Mutating a minibinder against a DUF2249 protein

Our target is a DUF2249 domain-containing protein, possibly just one domain of it. The site is mostly helical, with some loop and strand, and mixes hydrophobic side chains with polar and charged ones.

Here is the target: MTQSASTIQLDLRVLAPRERHPLIFSAFGELGIGQSLELINDHDPRPLQSQFQVERPGQFSWDYLERGPGTWRVAITKVASAASAGHCCGGCGGGA

And here is the starting minibinder, 63 residues long: SDRFIDRLVNEYPSFYSERTKRRIRRFVRRRAGRSRRRIRRLVERVYDNYLWDDELYNLIFGQ

A model of the two together, with the target as the first chain:
């Protein structure tokens, strides 16, 4: 079991801007719960963090591994969405 | 026109929520006027840069 080794790395500095957007979100979509996408960039990707909040609320955690000034590394980890207790107790799953 | 802007936003590879689409359309409309060339350039600039440029992002999504 190699929990801490399950990380996809993307070096944004070598990607064209239009490649970054779909690649980042596609890679995030492929993650299993508890797996991480690591981004390497030349500045703080704050707008990307904000966009994750808009597009994937409650589905990720955002952790800085390195905070510049020349190199910024961020780990985005897929987490389980919290499920509200909107169902009643006992036997609701089958509609009966 | 608003329809042209909407088509452009939908044509780019996107994980945009409806909120994000509304914000981008509004930003483009207010800045590019009605010129299709200027609209296209601004949409392309937004798509390429808004995730990397704090000032641009704040103009689109900040208040």
């Amino acid at each position: 079991m190699t929990q801490s080794a399950s990380t996809i790395q993307l070096d944004l500095r070598v990607l064209a801007p239009r490649e970054r957007h779909p690649l980042i979100f596609s890679a995030f979509g492929e993650l299993g719960i508890g797996q991480s996408l690591e981004l390497i960039n030349d500045h703080d990707p704050r707008p990307l963090q904000s966009q994750f909040q808009v597009e994937r609320p409650g589905q990720f955690s955002w952790d800085y591994l390195e905070r510049g000034p020349g190199t910024w590394r961020v780990a985005i980890t897929k987490v389980a969405s919290a499920a509200s207790a909107g169902h009643c107790c006992g036997g609701c799953g089958g509609g009966a | 026109s608003d329809r042209f802007i909407d088509r452009l936003v939908n044509e780019y590879p996107s994980f945009y929520s409806e909120r994000t689409k509304r914000r981008i359309r509004r930003f483009v409309r207010r800045r590019a006027g009605r010129s299709r060339r200027r609209i296209r350039r601004l949409v392309e600039r937004v798509y390429d840069n808004y995730l990397w440029d704090d000032e641009l992002y704040n103009l689109i999504f900040g208040q």

Every structure and binding outcome here is computed, and none is measured. Each candidate adds mutations to the best design so far, and mutations are always in the binder.

We begin with Ser17→Ile/Trp52→Gln, both in loops. Ser17 makes a backbone hydrogen bond to target Glu55, while Trp52 lies against target Leu12, Arg20, Ile24 and Leu48. Honestly, the prediction looks like a wash, so we keep the starting design. Ile17 rests on Glu55, and Gln52 hydrogen-bonds to Arg20 and keeps a backbone bond to target His43. Polar contacts may offset the lost hydrophobic ones.

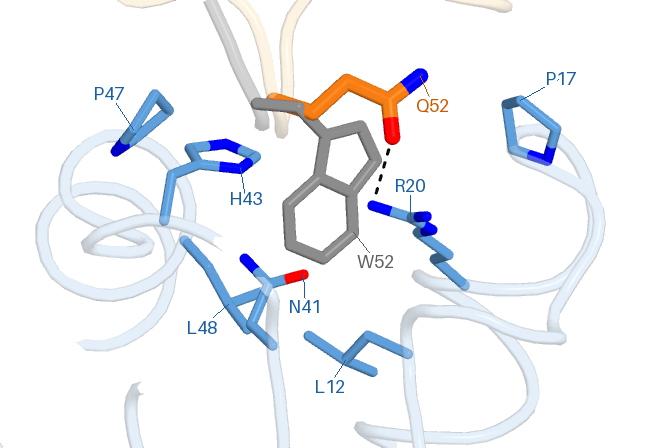
Trp52→Gln near target Leu12, Arg20 and His43, with the old side chain gray, the new one orange and target residues blue. Throughout, dashed lines are the polar contacts of just the one model drawn; the text follows the consensus of the predictions, so the two can differ.

Next is Asp48→Trp/Tyr57→Ser. Asp48, in helix 3, forms a salt bridge with target Arg18. Tyr57, in helix 4, touches target Pro47 and Ser50 and hydrogen-bonds to target Gln51. Predicted affinity is sharply down, and the binder has no reliable placement. Losing a charge pair and an aromatic contact together is probably too much.

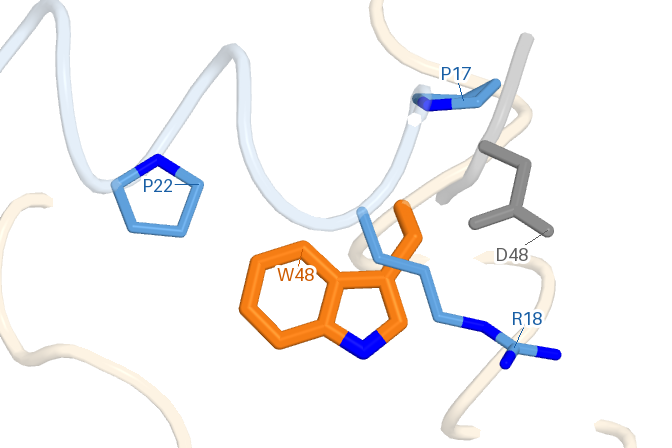
Asp48→Trp beside target Pro17, Arg18 and Pro22.

Now take Tyr47→Thr/Trp52→Met. Tyr47, in helix 3, leans on target Arg18, and Trp52 covers the patch around target Leu12. With these mutations present, the binder's hold is expected to loosen greatly. No dependable pose emerges. Since glutamine was tolerated at position 52 in another pairing, we can't simply blame the missing tryptophan.

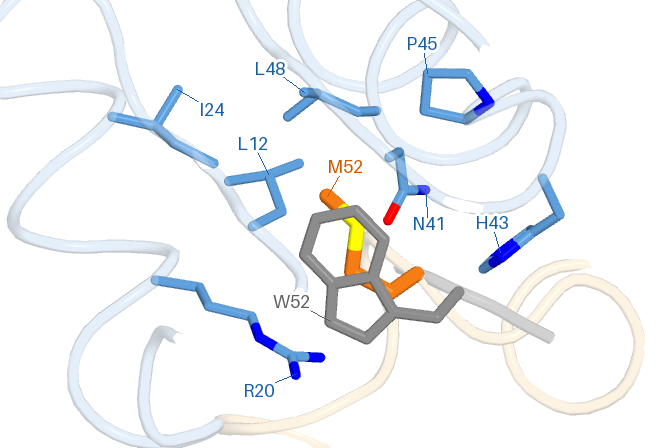
Trp52→Met among target Leu12, Arg20, Ile24 and Leu48.

Consider Phe15→Asp/Phe61→Tyr. Phe15 reaches from a loop to target Pro22 and Phe25, while Phe61, in helix 4, grazes target Gln51. This looks like a big step backward in predicted binding, and the pose becomes uncertain. A charge facing hydrophobic rings is a plausible cause, though neither mutation is isolated.

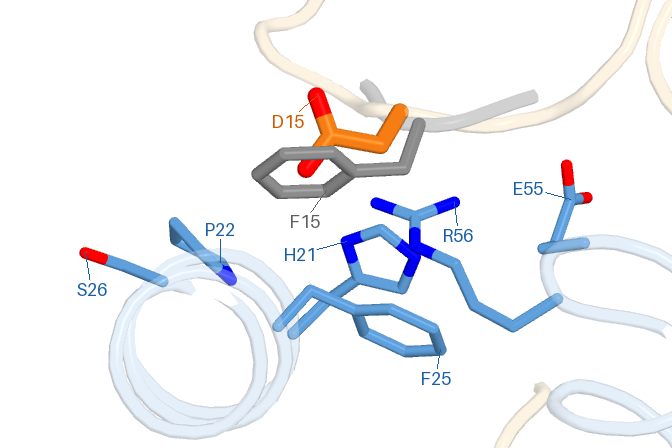
Phe15→Asp near target Pro22, Phe25 and Glu55.

Then comes Tyr50→Phe/Gly62→Asn, both in loops. Tyr50 touches target His21 and Gln51, and Gly62 has no consistent partner. Computed affinity is flat, so we carry neither forward. Phe50 only brushes target Pro47 and Gln51, and Asn62 stays unengaged, which suggests the tyrosine's contacts contribute little.

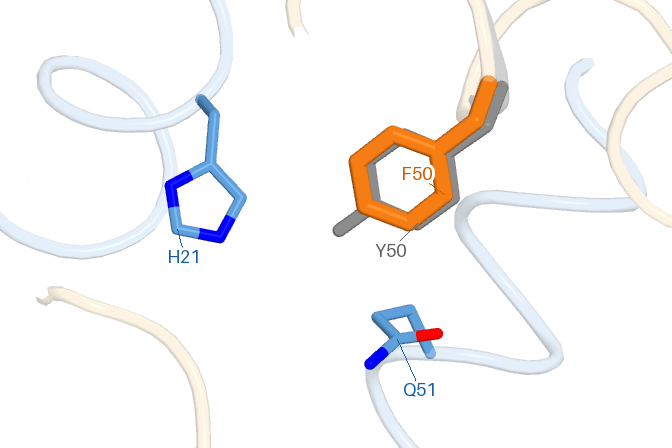
Tyr50→Phe beside target His21 and Gln51.

What about Leu51→Ala/Tyr57→Gln? Leu51, in a loop, nestles among target His21, Leu48 and Gln51, and Tyr57 also meets Gln51. Given this pair, the predicted hold loosens drastically, leaving no trustworthy pose. Both mutations remove nonpolar surface, which probably leaves too little to bury against the target.

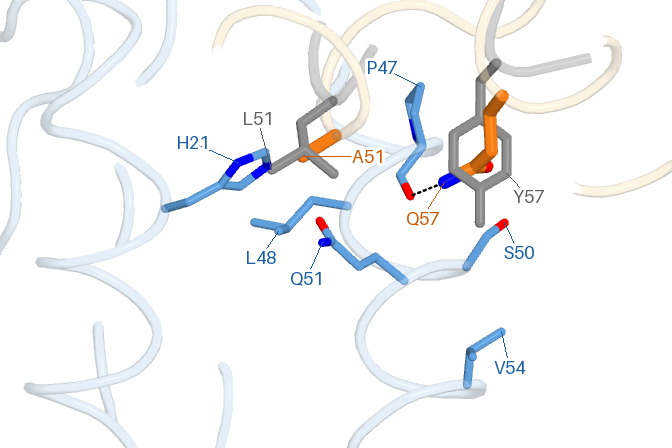
Leu51→Ala/Tyr57→Gln with target His21, Pro47, Leu48 and Gln51.

Our next candidate is Arg19→Tyr/Tyr50→Met. Arg19, in helix 2, makes no lasting contact, and Tyr50 touches target His21 and Gln51. The prediction looks like an improvement, and this becomes the best design so far. Tyr19 settles against target Val54, while Met50 just skims target Pro47 and Gln51. Covering the valine may be the gain, but this pair alone can't tell us.

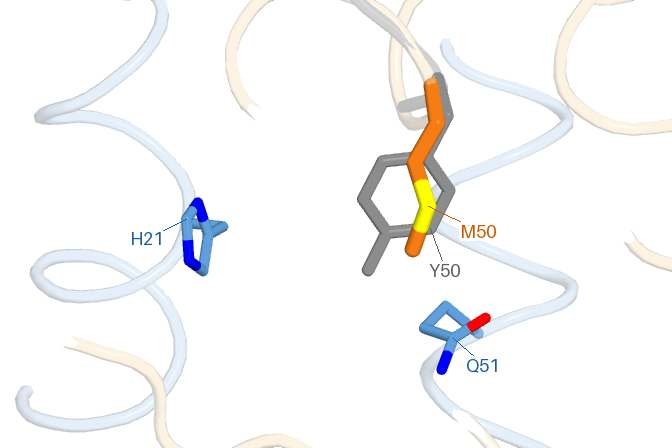
Tyr50→Met beside target His21 and Gln51.

On that background we have Tyr16→Ala/Trp52→Gln. Tyr16, in a loop, rests on target His21, and Trp52 covers its usual patch plus target Pro45. Predicted affinity is down. Ala16 hardly reaches target Glu55, while Gln52 touches target Arg20 and His43 and hydrogen-bonds to target Asn41. The earlier tolerance of Gln52 points toward the lost Tyr16 ring, although the backgrounds differ.

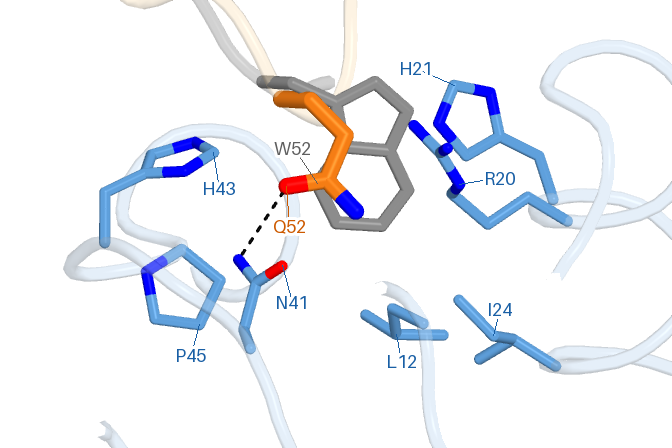
Trp52→Gln near target Arg20, Asn41 and His43.

Now try Tyr57→Trp/Gly62→Asn. Tyr57 lies along target Pro47, Ser50 and Gln51, and Gly62 remains unengaged. With both mutations present, the modelled hold tightens, and we carry them forward. Trp57 keeps the hydrogen bond to Gln51 and extends to target Val54. Binder Phe61 now rests against Gln51, though binder Trp52 loses its backbone bond to target His43. Asn62 finds no steady partner, so the larger ring is the likelier contributor.

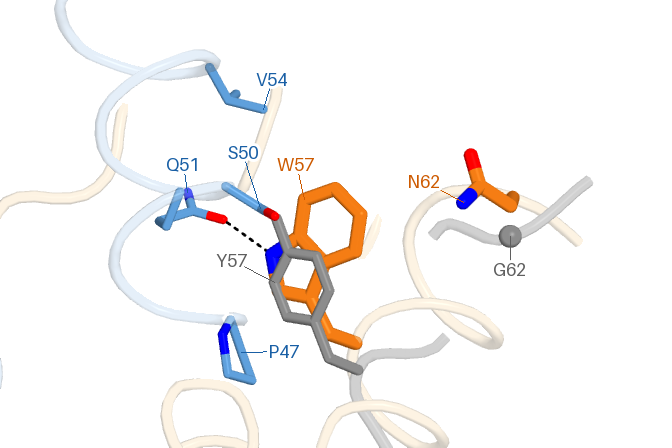
Tyr57→Trp/Gly62→Asn with target Pro47, Ser50, Gln51 and Val54.

Next is Pro13→Asn/Trp52→Glu. Pro13 is a loop residue without a steady contact, and Trp52 meets target Leu12, Arg20, Ile24 and Leu48. Honestly, this looks like a large step backward in the prediction. Glu52 gains a salt bridge to Arg20 and a hydrogen bond to target His43, but leaves the hydrophobic residues, and binder Trp57 loses target Val54. The charge may be costly to bury, or the proline may have been bracing its loop.

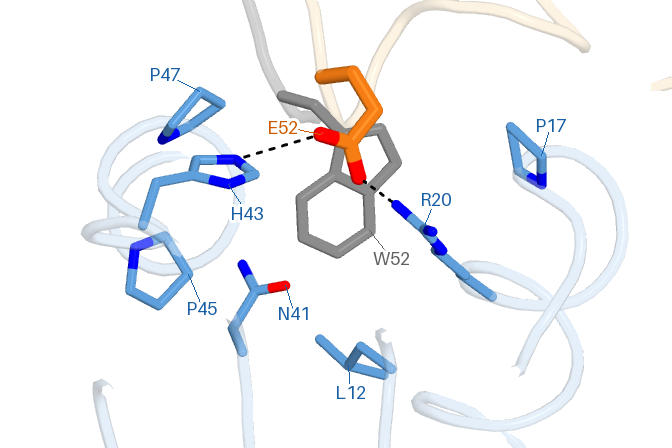
Trp52→Glu near target Leu12, Arg20 and His43.

Take Phe15→Val/Leu51→Thr. Phe15 touches target Pro22, Phe25 and Ser26. Leu51 sits among target His21, Leu48 and Gln51, sharing a backbone-to-backbone hydrogen bond with Leu48. Computed affinity is far down, and the binder can't be placed with confidence. These shorter, beta-branched side chains probably fill the space poorly.

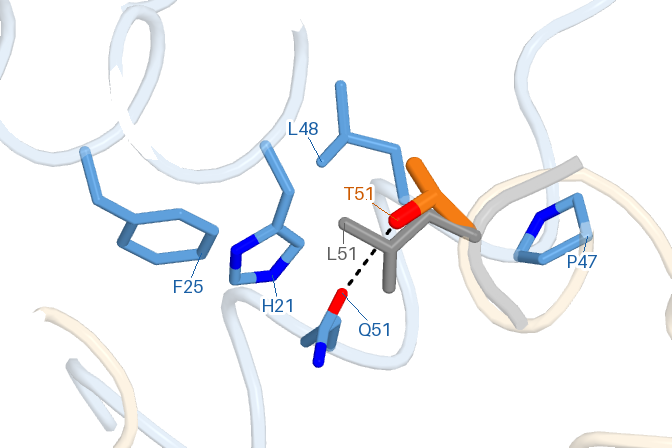
Leu51→Thr among target His21, Phe25, Leu48 and Gln51.

Then we have Met50→Trp/Leu51→Ile. Met50 lightly brushes target Pro47 and Gln51, while Leu51 holds the contacts we just saw. With this pair in place, the hold is predicted to loosen severely, again without a credible pose. Tryptophan may crowd the loop, or position 51 may need leucine's particular shape.

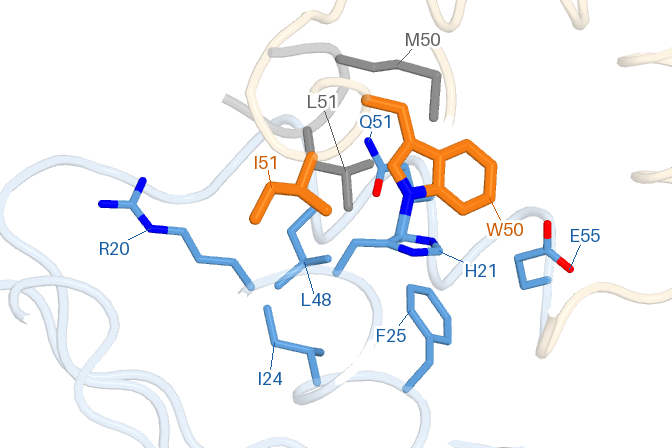
Met50→Trp/Leu51→Ile with target His21, Phe25, Leu48 and Gln51.

Here is a single mutation, Asp54→Pro. Early in helix 4, Asp54 forms a salt bridge with target Arg46 and touches target Pro47. Predicted binding looks like a wash, so aspartate stays. Pro54 still meets Pro47. The salt bridge seems dispensable, perhaps because proline often suits the start of a helix and makes up the loss.

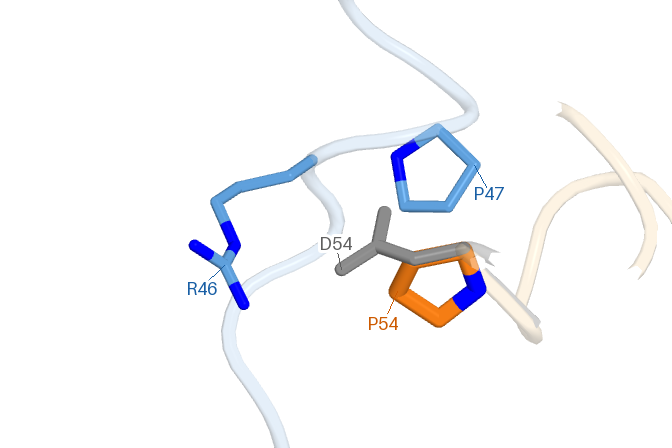
Asp54→Pro beside target Arg46 and Pro47.

Tyr19→Arg restores the original residue where tyrosine now touches target Val54. Predicted affinity is steeply down. Arg19 finds no stable partner, and binder Phe61 loses target Gln51. This isolates position 19, and supports the idea that an aromatic ring over the valine matters.

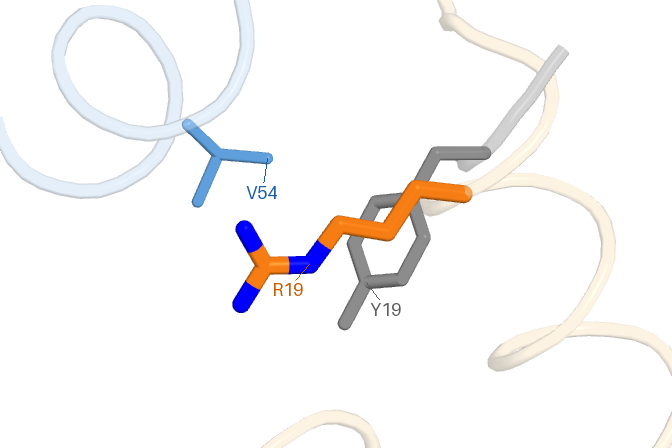
Tyr19→Arg beside target Val54.

Consider Met50→Ile/Trp57→Tyr. Met50 grazes target Pro47 and Gln51, while Trp57 spans target Pro47, Ser50 and Val54. With these changes, the expected hold is much looser. Tyr57 keeps the hydrogen bond to Gln51 but falls short of Val54, and Ile50 scarcely meets Pro47. Lost coverage of the valine could explain it, as could beta branching in the loop.

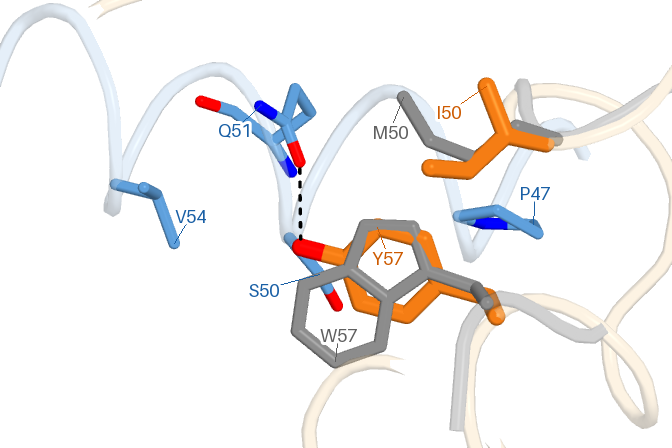
Met50→Ile/Trp57→Tyr with target Pro47, Ser50, Gln51 and Val54.

Over in helix 3 we have Tyr47→Ile/Asp48→Ser. Tyr47 now just brushes target Pro17, while Asp48 touches that proline and pairs with target Arg18. This looks like a step backward in modelled binding. Ile47 makes a backbone hydrogen bond to target His21, and Ser48 keeps Pro17 but loses the salt bridge, which is a likely part of the cost.

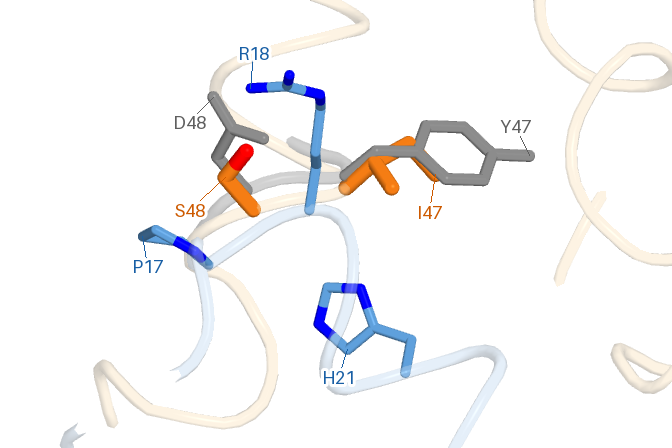
Tyr47→Ile/Asp48→Ser near target Pro17, Arg18 and His21.

Now take Tyr12→Phe, which removes the hydroxyl from a loop residue touching target Arg18. Predicted affinity is up, making this the best design so far. Phe12 has no steady target contact, so its own contacts don't explain the gain. Binder Phe15, however, trades target Pro22 and Ser26 for target Phe52, Glu55 and Arg56, suggesting that the loop settles differently.

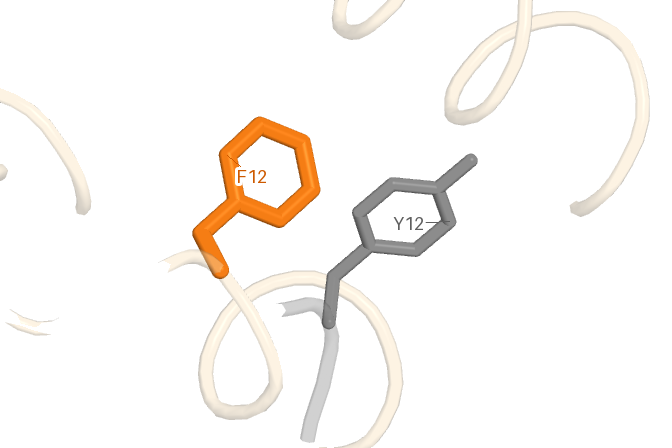
Tyr12→Phe, with the old binder laid onto the new pose and no target residue close enough to draw.

From there we try Phe15→Ala. Phe15 lies against target Phe25, Phe52, Glu55 and Arg56, with a backbone hydrogen bond to Arg56. With alanine there, the predicted hold loosens. Ala15 makes only glancing contacts, and binder Tyr16 loses both its hydrogen bond to target His21 and its contact with Phe25. The ring probably fills space and positions its neighbour too.

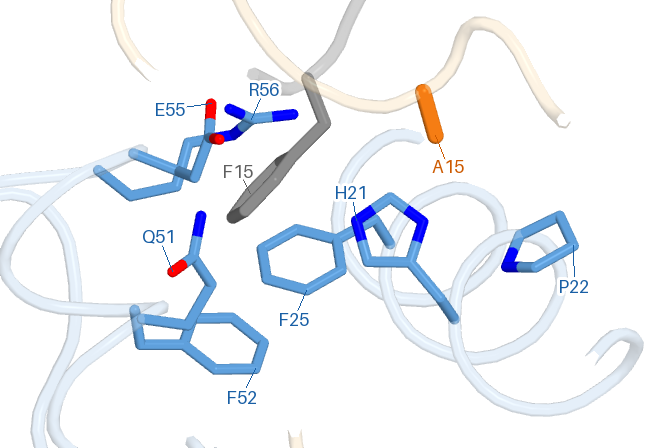
Phe15→Ala among target His21, Phe25, Phe52, Glu55 and Arg56.

The best design overall therefore carries Tyr12→Phe/Arg19→Tyr/Tyr50→Met/Tyr57→Trp/Gly62→Asn. It is predicted to bind far better than the start, with a confidently modelled interface.

Here is its sequence: SDRFIDRLVNEFPSFYSEYTKRRIRRFVRRRAGRSRRRIRRLVERVYDNMLWDDELWNLIFNQ

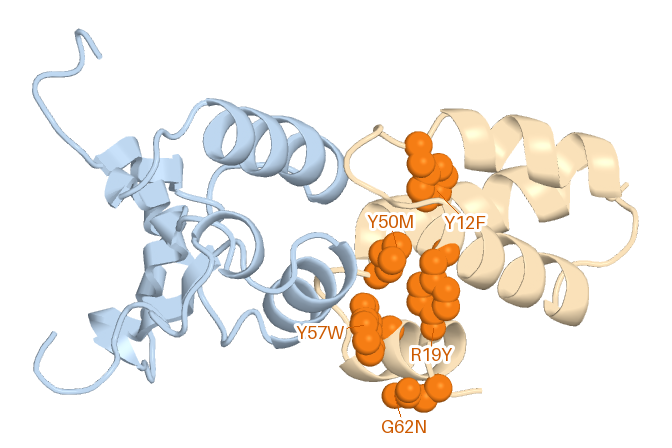
The whole final complex, with the target pale blue, the binder pale orange and side chains that differ from the start as orange spheres.

So what does this target want? The predictions favor aromatic rings over its hydrophobic surfaces: binder Phe15 against target Phe25 and Phe52, binder Tyr16 at target His21, and binder Tyr19 and Trp57 around target Val54. Single mutations support positions 15 and 19, along with an apparently indirect benefit from phenylalanine at 12.

Paired mutations suggest keeping leucine at binder position 51, against target His21 and Leu48, and binder Tyr47 and Asp48 beside target Arg18. Binder Trp52 covers target Leu12 and Ile24, though glutamine substitutes in one setting. Binder Ser17 and Thr20 supply hydrogen bonds to target Glu55, while positions 17, 54 and 62 show some tolerance.

The predictions disfavor alanine at binder position 15 and arginine at 19. With less certainty about which mutation is responsible, they also disfavor acidic residues at 15 or 52, small or beta-branched ones at 51, tryptophan or isoleucine at 50, and smaller side chains at 57.